Side-chain edits in a nanobody against a DUF5680 protein

The target was a DUF5680 domain-containing protein from the Patescibacteria group.

Target sequence: MSINNLKETQGFFFEMMLAGYTSKEEPEKFFQFDGHKGTKRFSYQKAGGWHGIDEWEHTSGEWSKGTTLIYKDGRPVWQMDYWGYYPKECIPFLKKALAKNYRERLWLGGRGPNIFELPNESWFYSNSTFVEHDFHEFLGRDFIVDKVTRKEVGWHRYTGSSFLKT

Starting nanobody, numbered sequentially rather than by an antibody scheme: QVQLVESGGGLVQPGGSLRLSCAASGFTLSRYPNSWVRQAPGEGFEWVSSINRSGQIYDGDSAKGRFTTSRDDAKNTLYLQMSNLQPEDTGVYYCATLLSGLFKPASLSWGQGTQVTVSS

Folding the sequences together gives this model.
Amino acid sequence: MSINNLKETQGFFFEMMLAGYTSKEEPEKFFQFDGHKGTKRFSYQKAGGWHGIDEWEHTSGEWSKGTTLIYKDGRPVWQMDYWGYYPKECIPFLKKALAKNYRERLWLGGRGPNIFELPNESWFYSNSTFVEHDFHEFLGRDFIVDKVTRKEVGWHRYTGSSFLKT
Amino acid sequence: QVQLVESGGGLVQPGGSLRLSCAASGFTLSRYPNSWVRQAPGEGFEWVSSINRSGQIYDGDSAKGRFTTSRDDAKNTLYLQMSNLQPEDTGVYYCATLLSGLFKPASLSWGQGTQVTVSS
Repeated sequence: MSINNLKETQGFFFEMMLAGYTSKEEPEKFFQFDGHKGTKRFSYQKAGGWHGIDEWEHTSGEWSKGTTLIYKDGRPVWQMDYWGYYPKECIPFLKKALAKNYRERLWLGGRGPNIFELPNESWFYSNSTFVEHDFHEFLGRDFIVDKVTRKEVGWHRYTGSSFLKT
Repeated sequence: QVQLVESGGGLVQPGGSLRLSCAASGFTLSRYPNSWVRQAPGEGFEWVSSINRSGQIYDGDSAKGRFTTSRDDAKNTLYLQMSNLQPEDTGVYYCATLLSGLFKPASLSWGQGTQVTVSS
């Protein structure tokens, strides 16, 4: 996989995430059983053999986990796993924060902006990274902090890599 | 004890310059992301710029082309060099550090702020 494929993979990542955020369709649900509410899946494809999947689920306690996978010509080329705890009331704000970087096509060592806030919102979003790599290999933690209490109200850890030899 | 102390604010005329400083104690500033944040009277907080652990700088729209963020690791101090200041830059400027670890809850540490007033 060439360096050009890494740039293309990154571009595809932003396209698929925005498509998921702007989709009017309910995500596919699968793997439902006794008490389990099901795993949600968003699928996205583009000409040239590009396919992407984002799968996630929530627990009853606002814990969540998910996986983003990207394929080129049927082969996995990139992955990210994420997990953590975000209260339900934080999710719309979290989506706005992440969407900012997806629209701007910015990977700042991780999946979100350094700091994001809106006027008259009580929260900051931020994204911390813990390795010196960027889209090829990463380990990060994003979170929302209340401006007044200065305490964290929610967070996700995430990690992943491309499958390039670099 | 974690502490951030901003200084260097003041009254300037439009077009003027100021250099803000933020001295940190009780922790190593370069181990965490650091930001300049400002608040105009009666407004919400606005992100001005950030610097990550590796020294990469990320500017908000208000900072691009006019403000320069830097960090002196030996002095454990964050700086904001502001130029071509305009009345809309008036506000209290805070140095903020998001103290976090991979397995620790984040917390936001701010100083008391330093006032910047731009008027003729």

All structures and outcomes here were computed, and none was tested by experiment.

The first variant, P33L/K104E, had higher predicted affinity than the starting design and became the reference, the design on which further edits were made and judged. In CDR1, Pro33 had made no consistent contact, whereas Leu33 lay against target Asn114 and Ile115. In CDR3, Glu104 kept the backbone hydrogen bond that lysine had made to target Arg141. Leucine's longer nonpolar reach or a negative charge near the arginine could each have helped.

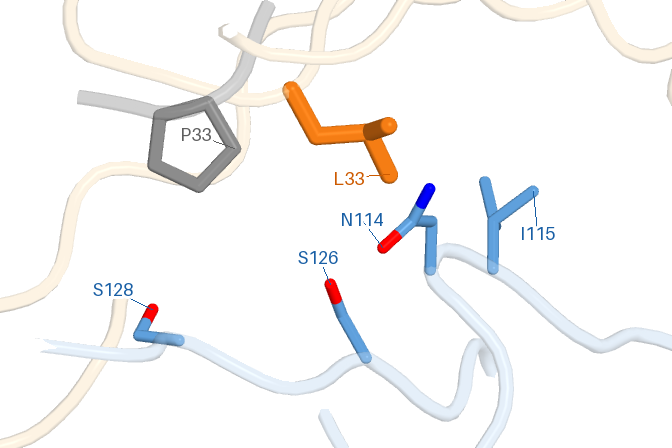
P33L near target Asn114 and Ile115, with the old side chain gray, the new one orange and target residues blue. These views use one predicted model apiece and draw its polar contacts as dashes; only those that persist from model to model count as bonds in the text.

L33K/Y58I was computed to be unfavorable. Lys33 still met target Asn114 but lost Ile115, a nonpolar partner probably better suited to leucine. In CDR2, Tyr58 had packed against target Leu108 and Asn114 and hydrogen-bonded to the latter, and Ile58 kept none of this. The effects of the two edits could not be separated.

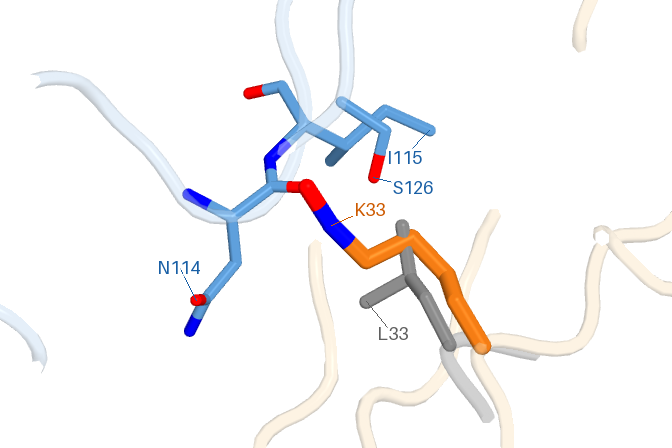
L33K beside target Asn114, Ile115 and Ser126.

With L33I/N52S, predicted affinity fell. Ile33 also held target Asn114 but missed Ile115, suggesting that shape mattered here as well as hydrophobicity. Shortening binder Asn52 to serine loosened its packing against target Asn114, which may have contributed.

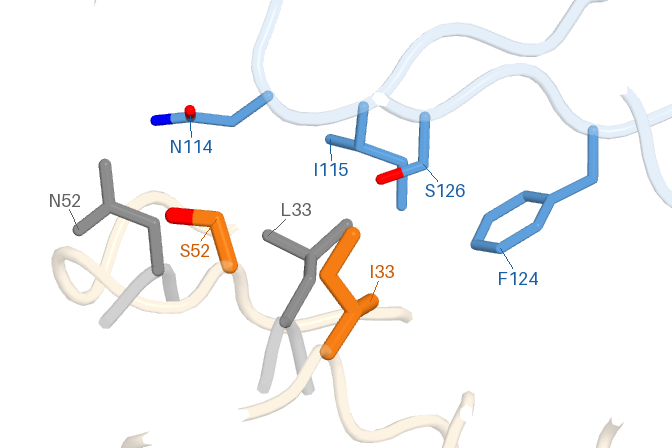
L33I/N52S with target Asn114, Ile115, Phe124 and Ser126.

L102N was predicted to destabilize the complex. Leu102 in CDR3 had nestled against target Phe130, Leu139 and Arg157. Asparagine retained the backbone hydrogen bond to Arg157 but lost the packing. Because the two side chains are similar in size, this single edit pointed to a need for nonpolar surface.

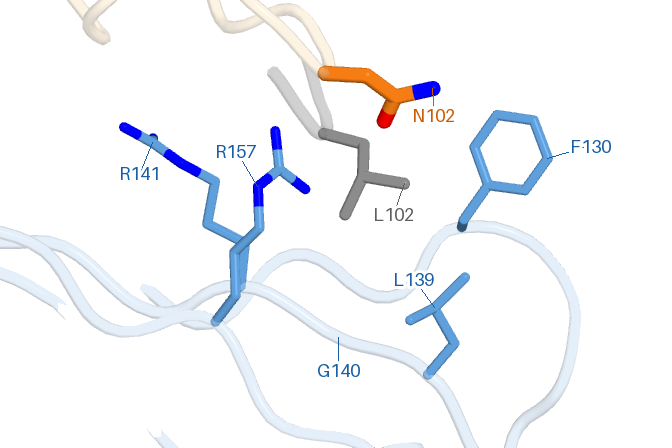
L102N among target Phe130, Leu139 and Arg157.

P105S was predicted to be neutral and was not kept. Pro105 in CDR3 had rested on target Glu152, while serine only grazed Glu152 and Arg141. The proline ring seemed dispensable, although shifts elsewhere, including a new hydrogen bond from binder Ser50 to target Asn114, may have compensated.

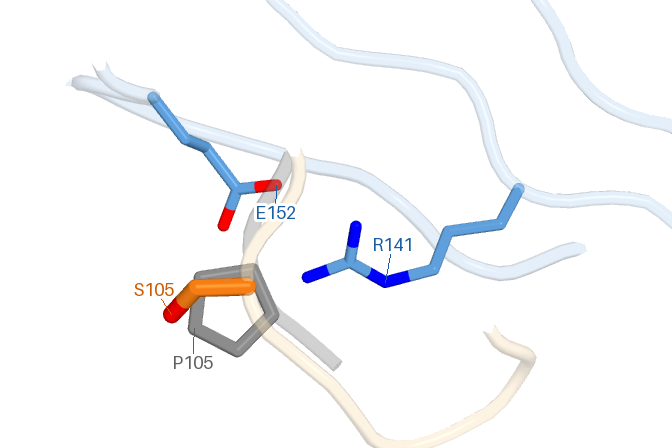
P105S near target Arg141 and Glu152.

Predicted affinity was lower for P105K/S107D. Lys105 lay against target Glu152 as proline had, and Asp107, like serine, only brushed target Arg150. Each new charge was near an opposite one, yet neither formed a salt bridge. The cost may have arisen elsewhere, as binder Leu98 lost target Val145, and binder Leu108 and Trp110 lost target Lys147.

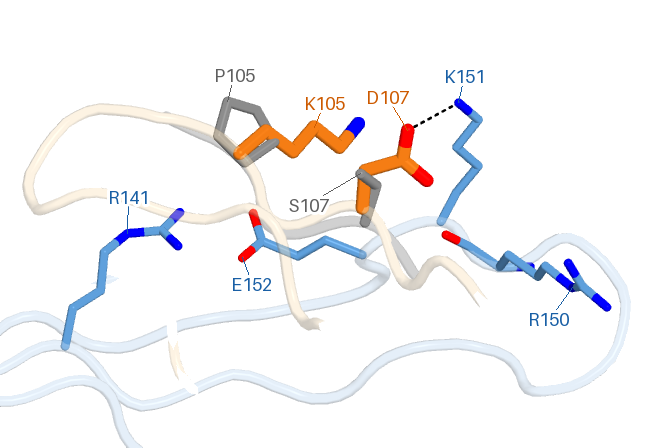
P105K/S107D with target Arg141, Arg150, Lys151 and Glu152.

Y58D/G101S was computed to be favorable and became the reference. Asp58 gave up tyrosine's packing and hydrogen bond, keeping only glancing contact with target Asn114 and Ile115, while binder Asn52 gained a hydrogen bond to Asn114. Ser101, like glycine, hardly reached target Phe130 and Arg141, and binder Ala106 lost part of its contact with target Glu152. These contacts did not readily explain the gain.

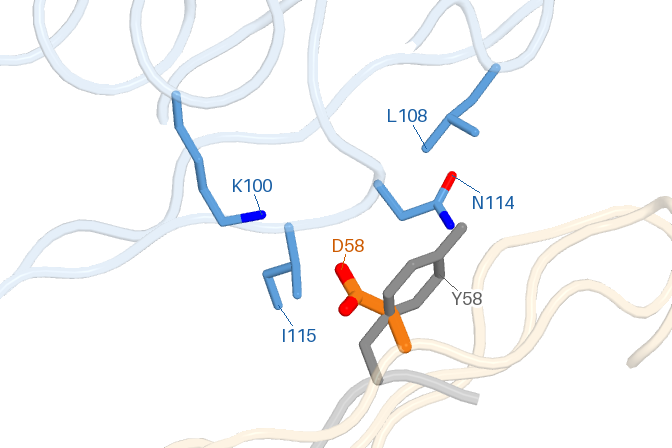
Y58D near target Leu108, Asn114 and Ile115.

S101E/L108V was predicted to be deleterious. Glu101 stayed at the margin of the interface. Binder Leu108 had packed against target Phe124 and Arg150 and shared a main-chain hydrogen bond with Arg150, whereas valine made only faint contact. The shorter, β-branched side chain probably could not span this site, though it was not tested alone.

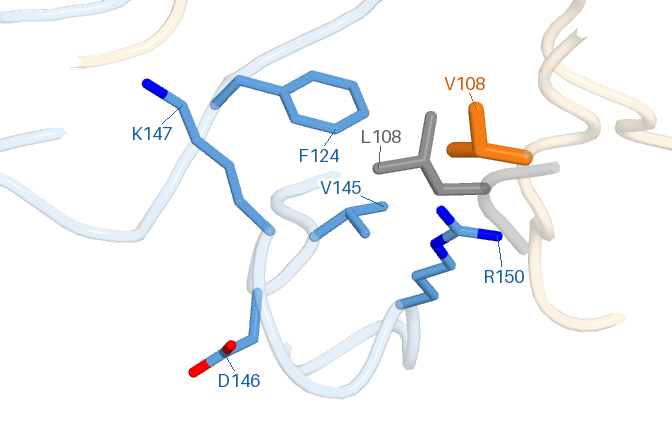
Binder L108V with target Phe124, Val145 and Arg150.

F103Y left predicted affinity essentially unchanged, and the reference kept Phe103. Either ring lay against target Arg157, and the added hydroxyl found no hydrogen-bond partner on the target.

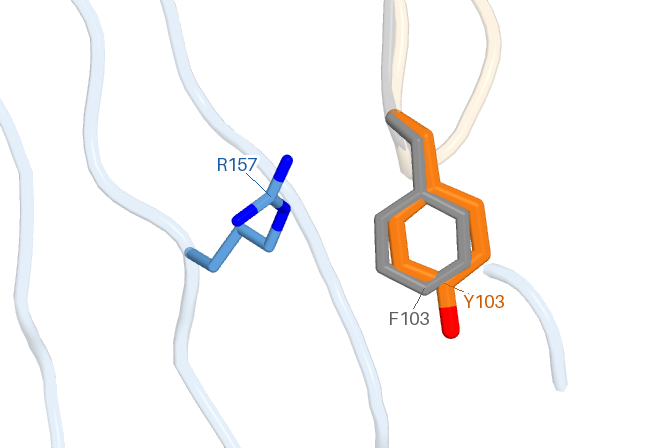
F103Y beside target Arg157.

With P105L, predicted affinity fell sharply. Leucine still touched target Glu152, but binder Val37, Leu98 and Leu102 lost their packing against target Phe124, Val145 and Arg157, respectively, while CDR2 gained some contacts. Since serine had been tolerated and lysine had appeared in an unfavorable pair, a bulky side chain here may have shifted the nanobody's seating.

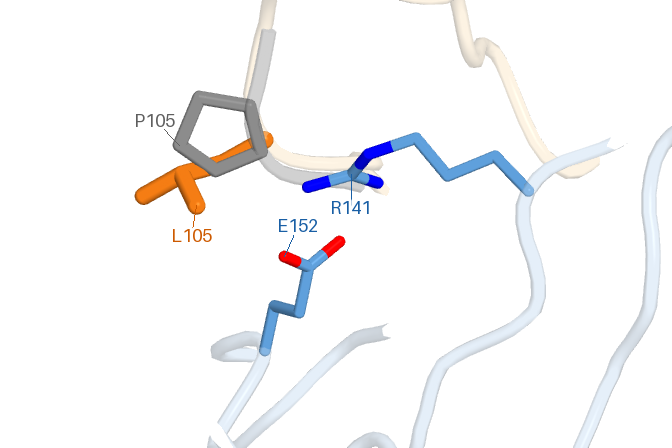
P105L near target Arg141 and Glu152.

P105W/A106L was computed to be strongly unfavorable. In the reference, binder Pro105 touched target Glu152, and Ala106 lay against target Phe143 while its backbone hydrogen-bonded to Glu152. The variant could not be placed reliably on the target, so crowding by the two larger side chains remained only a plausible explanation.

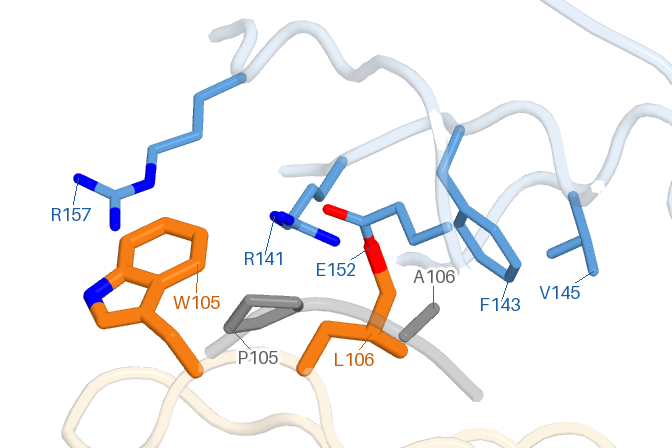
P105W/A106L with target Arg141, Phe143 and Glu152.

D58Y/L108H was predicted to destabilize the complex greatly, and its binding geometry was too uncertain to assign contacts. Tyr58 had been accommodated in earlier designs, so suspicion fell mainly on binder His108, whose rigid polar ring may have fitted poorly where leucine had met target Phe124 and Arg150.

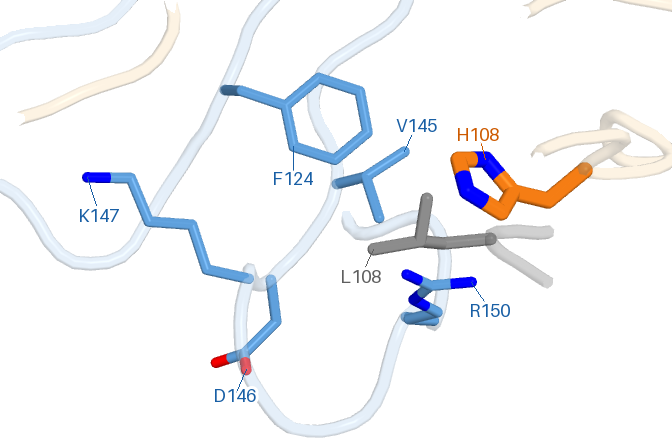
Binder L108H with target Phe124, Val145 and Arg150.

Predicted affinity was much lower for S101Y/L102S. Tyr101 merely skimmed target Phe130. Ser102 preserved the backbone hydrogen bond to target Arg157 but lost leucine's packing against Phe130, Leu139 and Arg157. This echoed L102N and suggested that the backbone bond alone was insufficient, although the tyrosine may have added to the penalty.

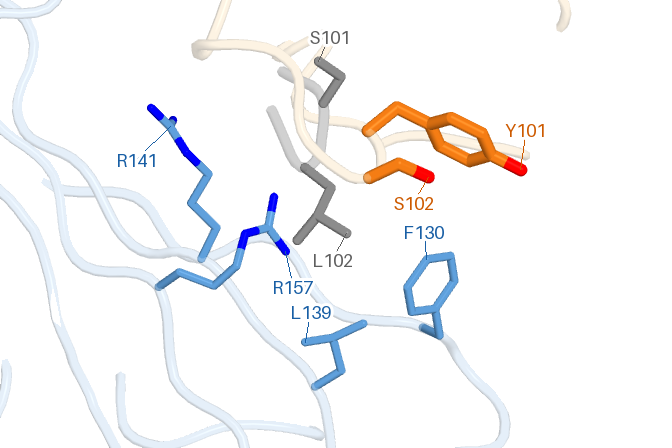
S101Y/L102S among target Phe130, Leu139, Arg141 and Arg157.

E104Q/L108E was predicted to be neutral and was not carried forward. Gln104 lost the backbone hydrogen bond to target Arg141. Binder Glu108 exchanged leucine's packing and main-chain bond for a salt bridge to target Arg150. That charge pair, perhaps helped by new CDR2 contacts, may have offset the losses.

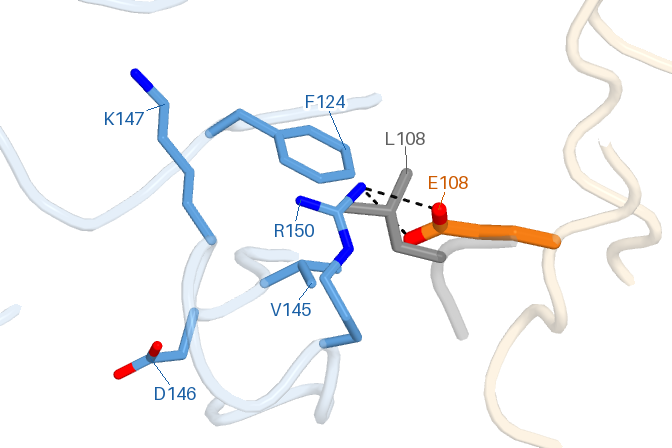
Binder L108E with target Phe124, Lys147 and Arg150.

Q56R was predicted to be beneficial and became the reference. Gln56 in CDR2 had only brushed target Leu108 and Asn114, whereas Arg56 packed against that leucine. No salt bridge appeared, so the gain probably came from the longer side chain reaching a nonpolar surface.

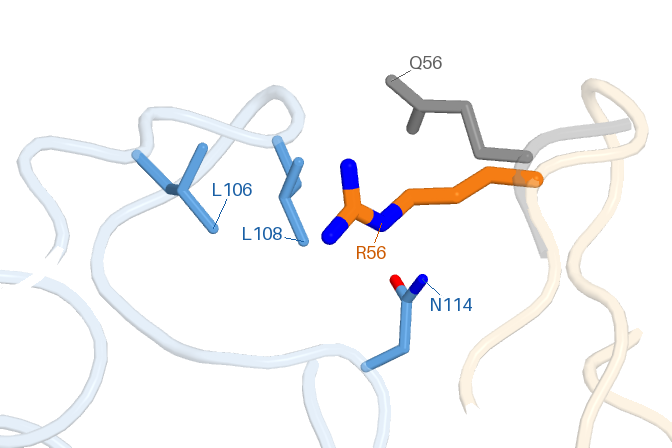
Q56R near target Leu106, Leu108 and Asn114.

S54N made no appreciable difference to predicted affinity and was not retained. Binder Ser54 had lacked a consistent partner, and Asn54 formed a hydrogen bond to target His133. Such a bond may do little more than replace one to water.

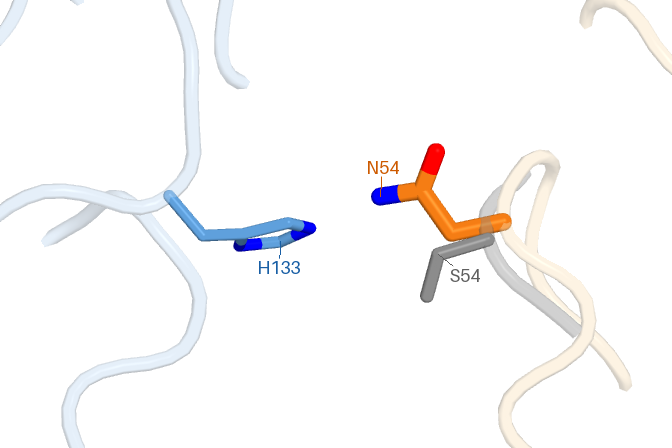
S54N beside target His133.

The best design was therefore the Q56R variant, carrying P33L/Q56R/Y58D/G101S/K104E. Its predicted affinity was far higher than that of the starting nanobody, and its interface was modelled with confidence, including a hydrogen bond from binder Asp58 to target Asn114.

Final sequence: QVQLVESGGGLVQPGGSLRLSCAASGFTLSRYLNSWVRQAPGEGFEWVSSINRSGRIDDGDSAKGRFTTSRDDAKNTLYLQMSNLQPEDTGVYYCATLLSSLFEPASLSWGQGTQVTVSS

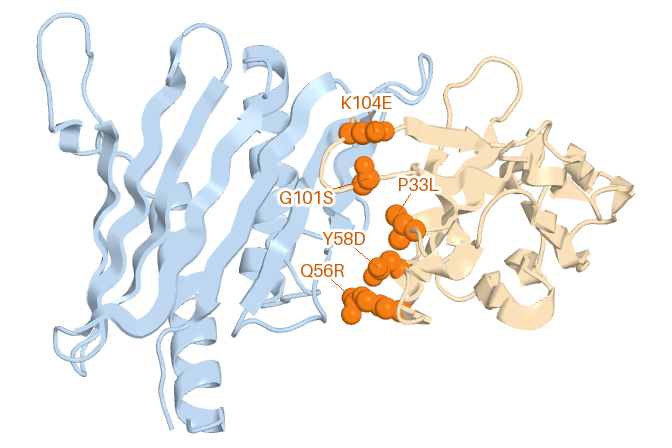
The final complex, with the target pale blue, the nanobody pale orange and side chains that differ from the start as orange spheres.

Against this target, the predictions favored a binder that laid nonpolar CDR3 side chains across the target's strands and adjoining loops: Leu102 against Phe130, Leu139 and Arg157, Leu98 against Phe143 and Val145, and Leu108 against Phe124 and Arg150. Hydrogen bonds from the CDR3 backbone to target Arg141, Arg150, Glu152 and Arg157 accompanied this packing, and either phenylalanine or tyrosine served at binder position 103. Outside CDR3, they favored Arg56 against target Leu108 and designs with Leu33 reaching target Ile115, while binder Asn52 and Asp58 supplied polar partners for target Asn114. Of the retained edits, only Q56R was tested alone.

The predictions argued against small polar residues at binder position 102 and bulky ones at 105. With less certainty, because the edits came in pairs, they also disfavored lysine or isoleucine at 33, leucine at 106, and valine or histidine at 108, where a glutamate paired with target Arg150 was the only replacement tolerated.